Target, a FimV C-terminal domain-containing protein from Burkholderiales: MSNPTPDALHDAMGRQLFAQLEALPGSRRLKPEQLEVIYSLAYAHVVQNQHAQALPIFAFLVQYGPTRRHYLAGLALCLHAGGRFDEAVNMHSLALVLFPEHLEPALHMAESLAAKGDIDAARHLLKQVVATDTPELSARAATLLERLARREEATT

Starting binder, a 75-residue minibinder: NKKKLFKLFKAVLRILIKIAIKKVKKAMDEDEDGEDGEELGKIISKLEEIADQVDDLSDEEVREAIAAVIAFLSN

Structure prediction before any mutation:
């Protein structure tokens, strides 16, 4: 009767949510290859800064492939570009739970929080990202944290 | 390491709860008859209690709470 490690517990919970999402009827009706073709159309809109046109396509992609990291990232990007910051935060949080080894969504959460004016929450989250000591990501988080501190200083 | 990652997920949970409280408060403002006000107020109080007690949650409880709040916010 050995207990799994904390990493194993976190992975097991993420895999359980992953399995539940993959069992949804919509996710089983389309093949990955079909979804990737549709993704290329949404991505083409994003490259042209047409986030409003891309948004419903990414929403469709997430409905039918809710465990694909780049679909979640694309939807969150379009929500943020449209000023729907709380919904972007929600999608980034889902990506963090499903893929706990990929922490980039935490930076994007902070960007959305800052964009809606919740600077304290953004800074607090970024401090936690810095504390994870993830080499490149921690440096990016520290840079953003410094930028937010300068903004606060300028308003006083 | 794993303790630092756990703190990150606690911060995420607090952020999601704050968003959920805002959503419930918006629903209270849109409640024309005020008939749901007591129930919505109880939900807000519960969410605030959970937010204050996040540090007492285990790793499993934090991740389960995040999933539950995401589901709530998706409706």

The site is a largely helical face of the target. Binder helix 1 runs along a nonpolar stretch that includes target L96, P100, L103, M109 and L125, with the charged D86, K116 and D118 at one end. Binder helix 3 lies against target N90, S93, L94 and V97 and reaches toward H10 and M13. All structures and effects on binding described here come from computation, not laboratory measurement. Each variant is built on the best design so far, called the reference, and compared with it.

F9V changes a helix 1 phenylalanine that rests against target L96 and P100. This edit is expected to lower affinity for the target sharply. The variant has no reliably predicted binding arrangement, so its contacts cannot be read. Valine is probably too short to cover the surface that the ring reaches. The reference keeps F9.

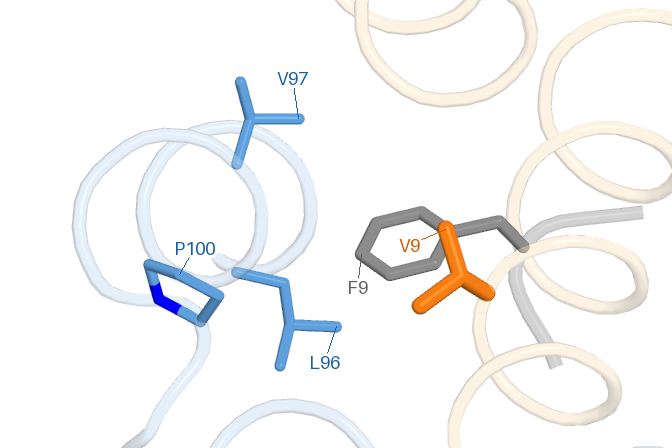
F9V beside target L96, V97 and P100, with the old side chain in gray, the new one in orange and target residues in blue. These views use one predicted model apiece and draw its polar contacts as dashes; some don't hold up in repeat predictions, and the text doesn't count them.

S74A replaces a serine near the end of helix 3 that hydrogen bonds to target N90. Predicted affinity improves, and the variant becomes the reference. Alanine only grazes N90, so the serine's bond appears dispensable. Alanine's stronger preference for helices may outweigh a bond that has to compete with water.

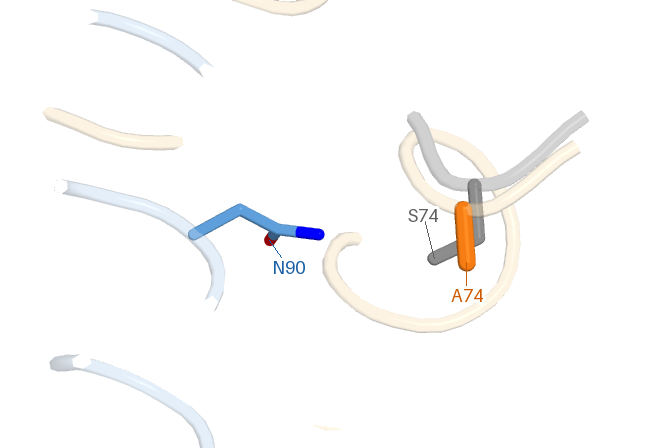
S74A with target N90.

R63Y/L73Y alters two helix 3 residues: R63 touches target M13, and L73 touches target N90. The pair is expected to weaken the complex considerably and is dropped. Y63 contacts target H10 and M13, and Y73 still meets N90, but binder K4 loses target T132 and binder F9 loses target V97. The bulky rings may shift the binder enough to disturb helix 1, though neither can be singled out.

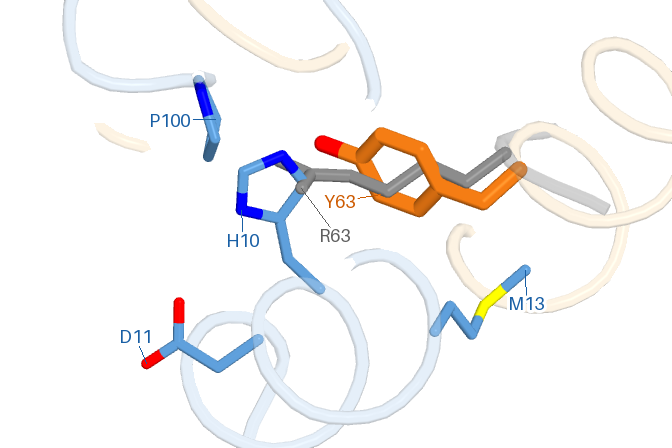
R63Y with target H10, D11, M13 and P100.

I70M edits a helix 3 isoleucine that lies against target S93 and L94 while its backbone hydrogen bonds to N90. The computed effect on affinity is detrimental, so I70 stays. Methionine retains S93 and L94 and reaches target V97, but the bond to N90 disappears, as does the contact between binder F9 and V97. A longer, more flexible side chain may fit less neatly here.

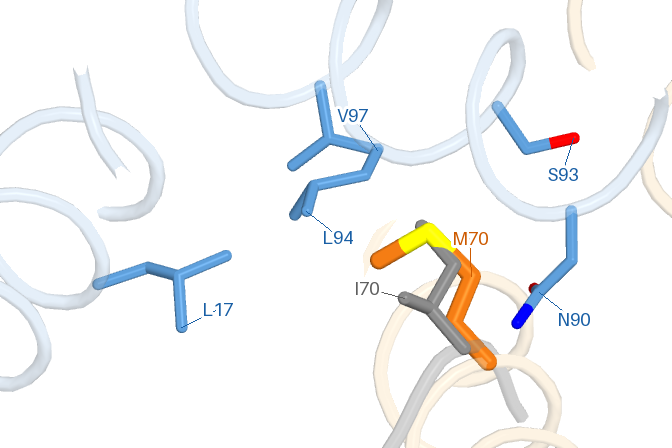
I70M among target L17, N90, S93, L94 and V97.

K22R concerns a helix 1 lysine that forms a salt bridge with target D86 while sitting close to the positive target K116. The binder is predicted to bind about as before, and the reference is unchanged. Arginine keeps both the attraction and the repulsion, which probably explains why little changes.

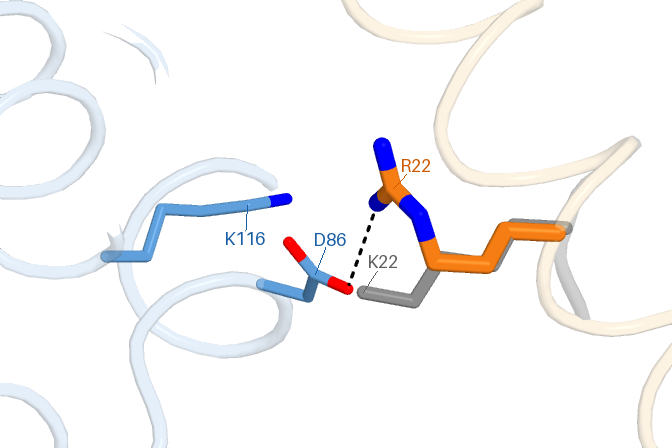
K22R with target D86 and K116.

A11H/I66Y/I70Q/L73S spans both contact helices. Binder A11 lightly brushes target H124, L125 and Q128; I66 touches V97; I70 meets N90, S93 and L94; and L73 touches N90. Together the edits are expected to lower affinity greatly, and none is kept. No dependable bound structure emerges. Replacing three aliphatic residues on helix 3 with more polar ones plausibly spoils its contact face, although the individual effects are unknown.

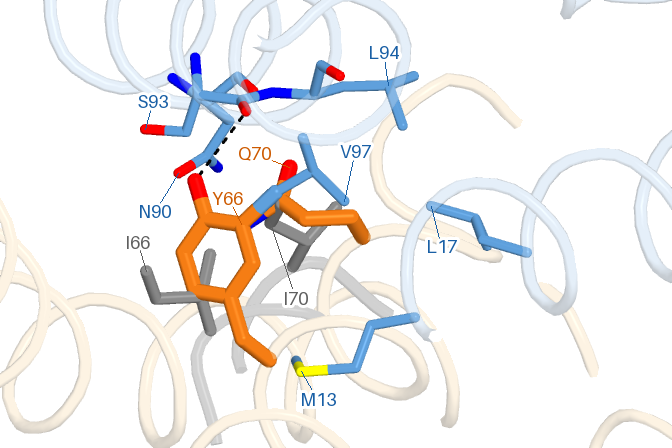
I70Q and I66Y with target M13, L17, N90, S93, L94 and V97.

K4A/K22E removes two lysines from helix 1. K4 touches target A131 and T132 and hydrogen bonds to the A131 backbone, while K22 pairs with target D86 near K116. Modelled affinity improves, making this the new reference. A4 keeps both neighbors without the hydrogen bond. E22 swaps partners, forming a salt bridge with K116 while lying near the like-charged D86, and binder I70 gains side-chain contact with target N90. K116 may be the better partner, or the small alanine may sit more comfortably; the variant cannot separate these ideas.

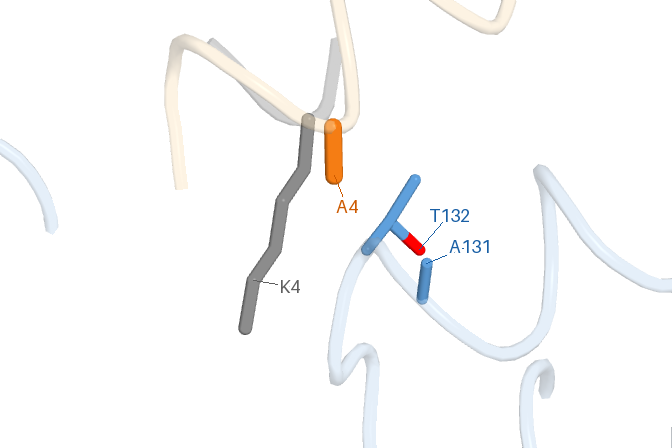
K4A with target A131 and T132.

E64W replaces a helix 3 glutamate that touches target M13. The edit is expected to weaken the complex, so E64 remains. Tryptophan keeps M13 and adds target Q16, and these contacts do not explain the decline. Touching more of the target is no guarantee of a better design.

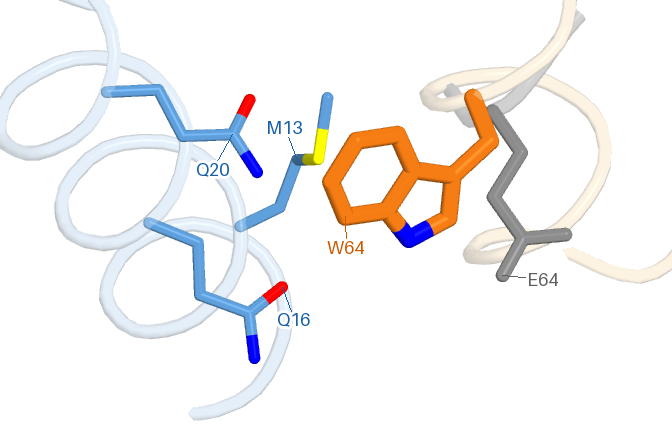
E64W near target M13, Q16 and Q20.

E64D/L73F edits the same glutamate beside target M13, along with the leucine against target N90. The predicted effect on affinity is strongly detrimental, and the pair is discarded. Both new residues keep those neighbors, but binder I70 loses its backbone bond to N90. As in R63Y/L73Y, a ring at position 73 accompanies a large decline, suggesting crowding. Aspartate is also less suited to helices than glutamate and may contribute.

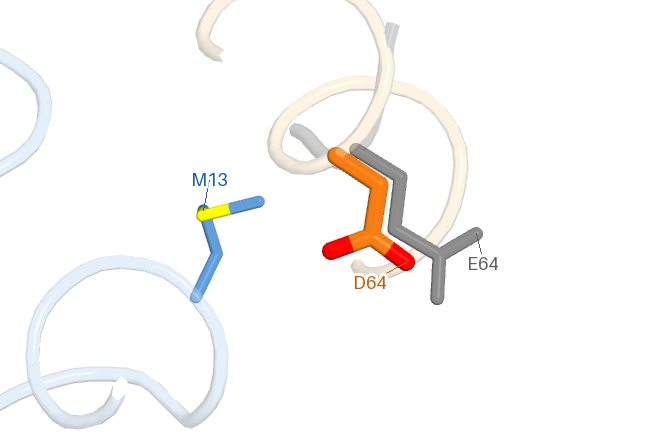
E64D with target M13.

E32G/A74G changes a binder loop residue with no persistent target contact and the alanine that grazes target N90. The binder is now predicted to bind less readily, so the reference stands. G32 makes no lasting contact and G74 still skims N90, but binder I70 loses both its hydrogen bond and its side-chain contact with N90. Glycine may loosen the end of helix 3, though the loop edit could also matter.

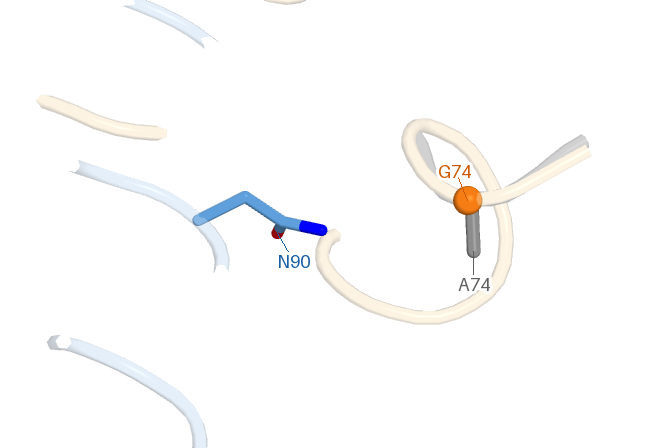
A74G with target N90.

L5H/K7N/A11E/L57M combines three helix 1 edits with one in a loop. Binder L5 touches target L103, K7 just reaches Q128, A11 brushes H124, L125 and Q128, and L57 has no lasting target contact. The set is expected to raise affinity, and all four edits enter the reference. H5 keeps L103, adds target P100 and hydrogen bonds to its backbone, while E11 sits more fully against its three neighbors. N7 and M57 remain as uninvolved as their predecessors, and binder D59 and R63 let go of target H10. The added helix 1 contacts plausibly outweigh that loss, but no single edit can claim the gain.

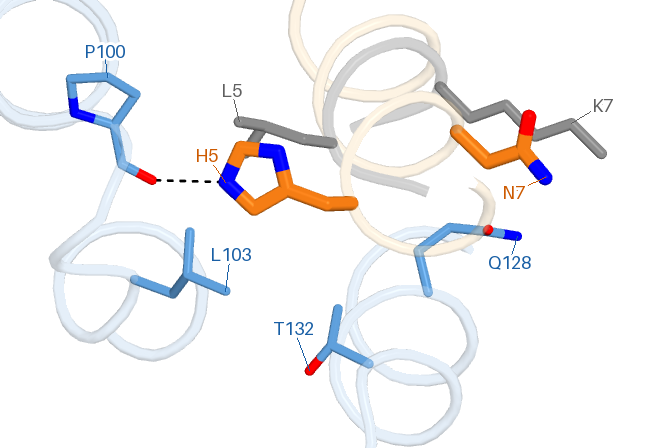
L5H and K7N with target P100, L103, Q128 and T132.

L8F/F9E/I19V/I70L alters four nonpolar contacts. Binder L8 meets target L103, A106 and Q128; F9 meets L96 and P100; I19 meets D86 and V89; and I70 meets N90, S93 and L94. Predicted affinity is greatly reduced, and the variant is set aside. Its placement on the target is too uncertain to interpret. Putting a charge on the nonpolar patch under F9 is a likely cause, given F9V, but the other edits may add to it.

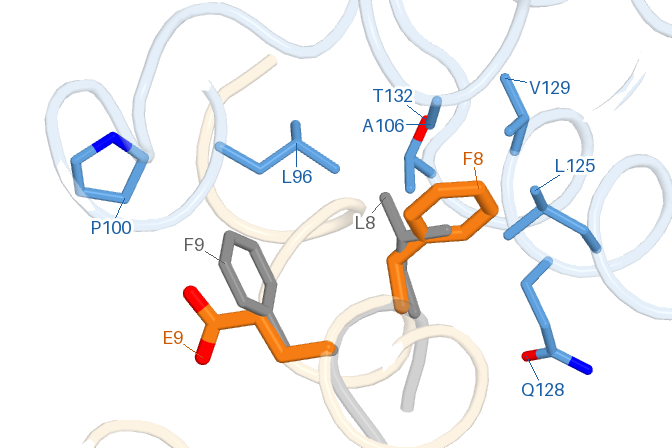
L8F and F9E, laid onto the reference's pose, with target L96, P100, A106, L125, Q128, V129 and T132.

E11A/I70V shortens the glutamate against target H124, L125 and Q128 and the isoleucine against target N90, S93 and L94. The pair is expected to leave the complex about as stable, and the reference is retained. A11 returns to a glancing contact, V70 preserves the isoleucine's interactions, and binder E60 and E64 pick up target M13. The fuller contact made by E11 thus seems nonessential, unless other changes offset its loss.

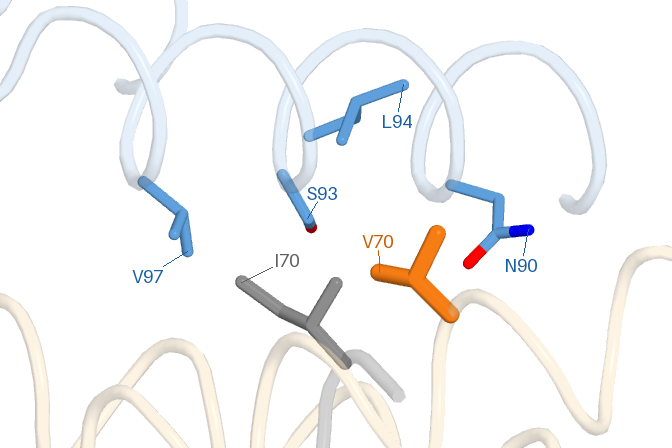
I70V with target N90, S93, L94 and V97.

I17V trims a helix 1 residue with no sustained contact to the target. No appreciable effect on affinity is expected, and I17 stays. Valine also remains clear of the target, although binder E64 gains a contact with target M13. A conservative edit away from the contact face probably has little to disturb.

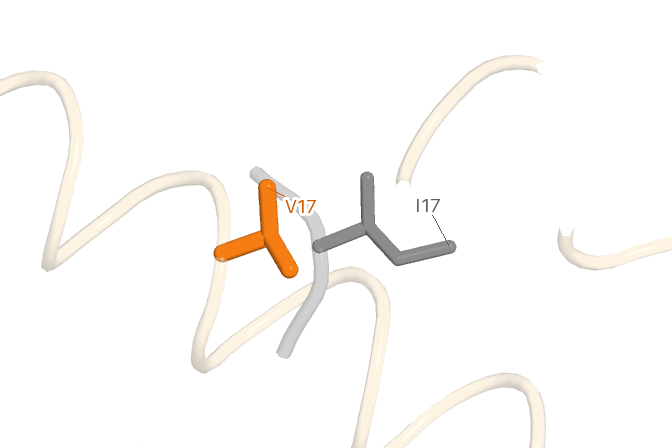
I17V, with no target residue close enough to be drawn.

I70V on its own shortens the side chain lying against target N90, S93 and L94. The binder is predicted to bind much as before, so the reference keeps I70. Valine holds all three contacts and the backbone bond to N90. Unlike methionine, it shares isoleucine's compact, beta-branched shape, which may be what this spot needs. With this edit neutral alone, E11A also appears to cost little.

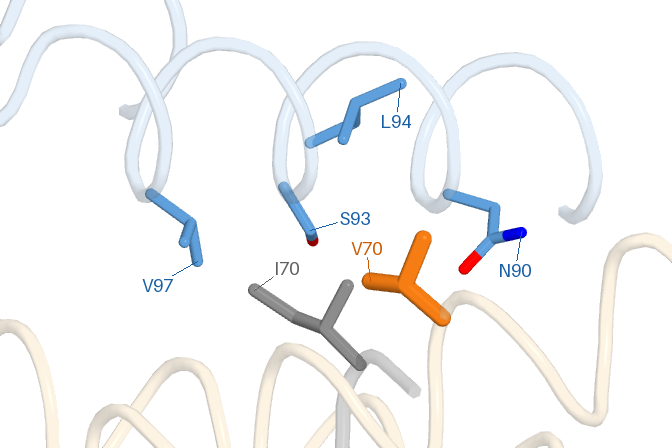
I70V as a single edit, with target N90, S93, L94 and V97.

F9N puts a small polar residue in place of the ring against target L96 and P100. It is expected to lower affinity and is not adopted. N9 makes no lasting target contact, and binder H5 loses its hold on target P100, hydrogen bond included, while gaining T132. As with valine, the smaller residue probably leaves the patch uncovered, and the ring may also help position H5. The contacts do not explain why this decline is milder than that of F9V, which was made on an earlier reference.

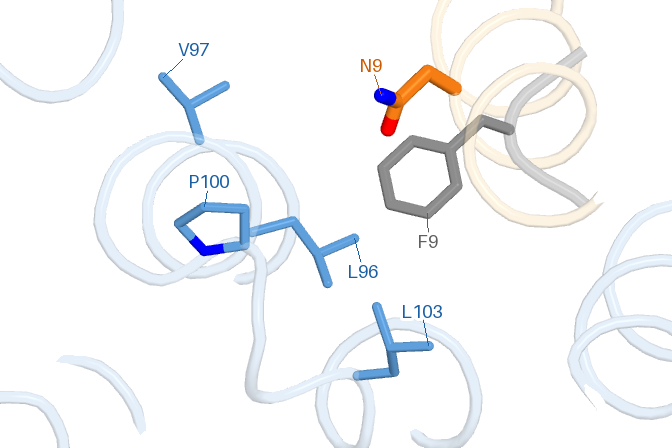
F9N with target L96, V97, P100 and L103.

V12Q/I70N replaces the helix 1 valine against target M109 and the helix 3 isoleucine against target N90, S93 and L94. Computed affinity is reduced, and the reference holds. Both new residues hydrogen bond to target S93, and Q12 touches L96, but their contacts with M109 and L94 are gone. Binder F9 also loses L96, and H5 trades target P100 for T132. The new hydrogen bonds apparently fail to repay the lost nonpolar fit and the cost of taking polar groups out of water.

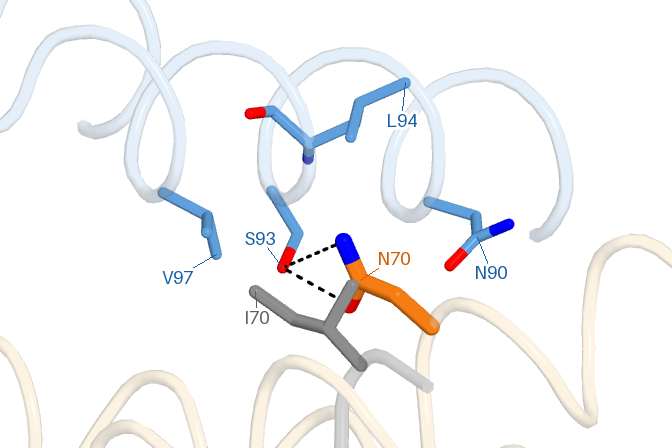
I70N with target N90, S93, L94 and V97.

The best design overall carries K4A/L5H/K7N/A11E/K22E/L57M/S74A. It is predicted to bind far better than the starting binder, with a confidently modelled interface.

Final binder: NKKAHFNLFKEVLRILIKIAIEKVKKAMDEDEDGEDGEELGKIISKLEEIADQVDDMSDEEVREAIAAVIAFLAN

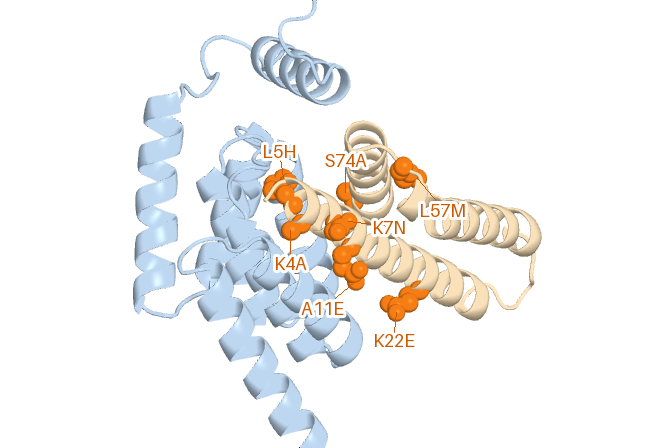
The final complex, with the target in pale blue, the binder in pale orange and side chains that differ from the start as orange spheres.

For this target, the predictions favor a largely nonpolar face on binder helix 1. The clearest preference is for the F9 ring against target L96 and P100, where both smaller replacements fall short. Binder L8, V12, I15, L16 and I19 extend that face across target L103, M109, L113, L125, S93 and V89, although none was edited alone. At its ends, the favored design has a small A4 beside target A131 and T132, H5 bonded to the target P100 backbone, and binder K18 and E22 paired with target D118 and K116, respectively. A4, H5 and E22 arrived with other edits, so their separate value is uncertain. Binder positions 11 and 17 appear tolerant of the changes between glutamate and alanine and between isoleucine and valine, respectively.

On helix 3, the predictions favor compact aliphatic residues: I66 against target V97, isoleucine or valine at position 70 against N90, S93 and L94, and leucine at 73 and alanine at 74 beside N90. They argue against methionine at 70 and tryptophan at 64 and, from combined edits only, against rings at 73, glycine at 74 and polar replacements for the central nonpolar contacts, even when these add hydrogen bonds.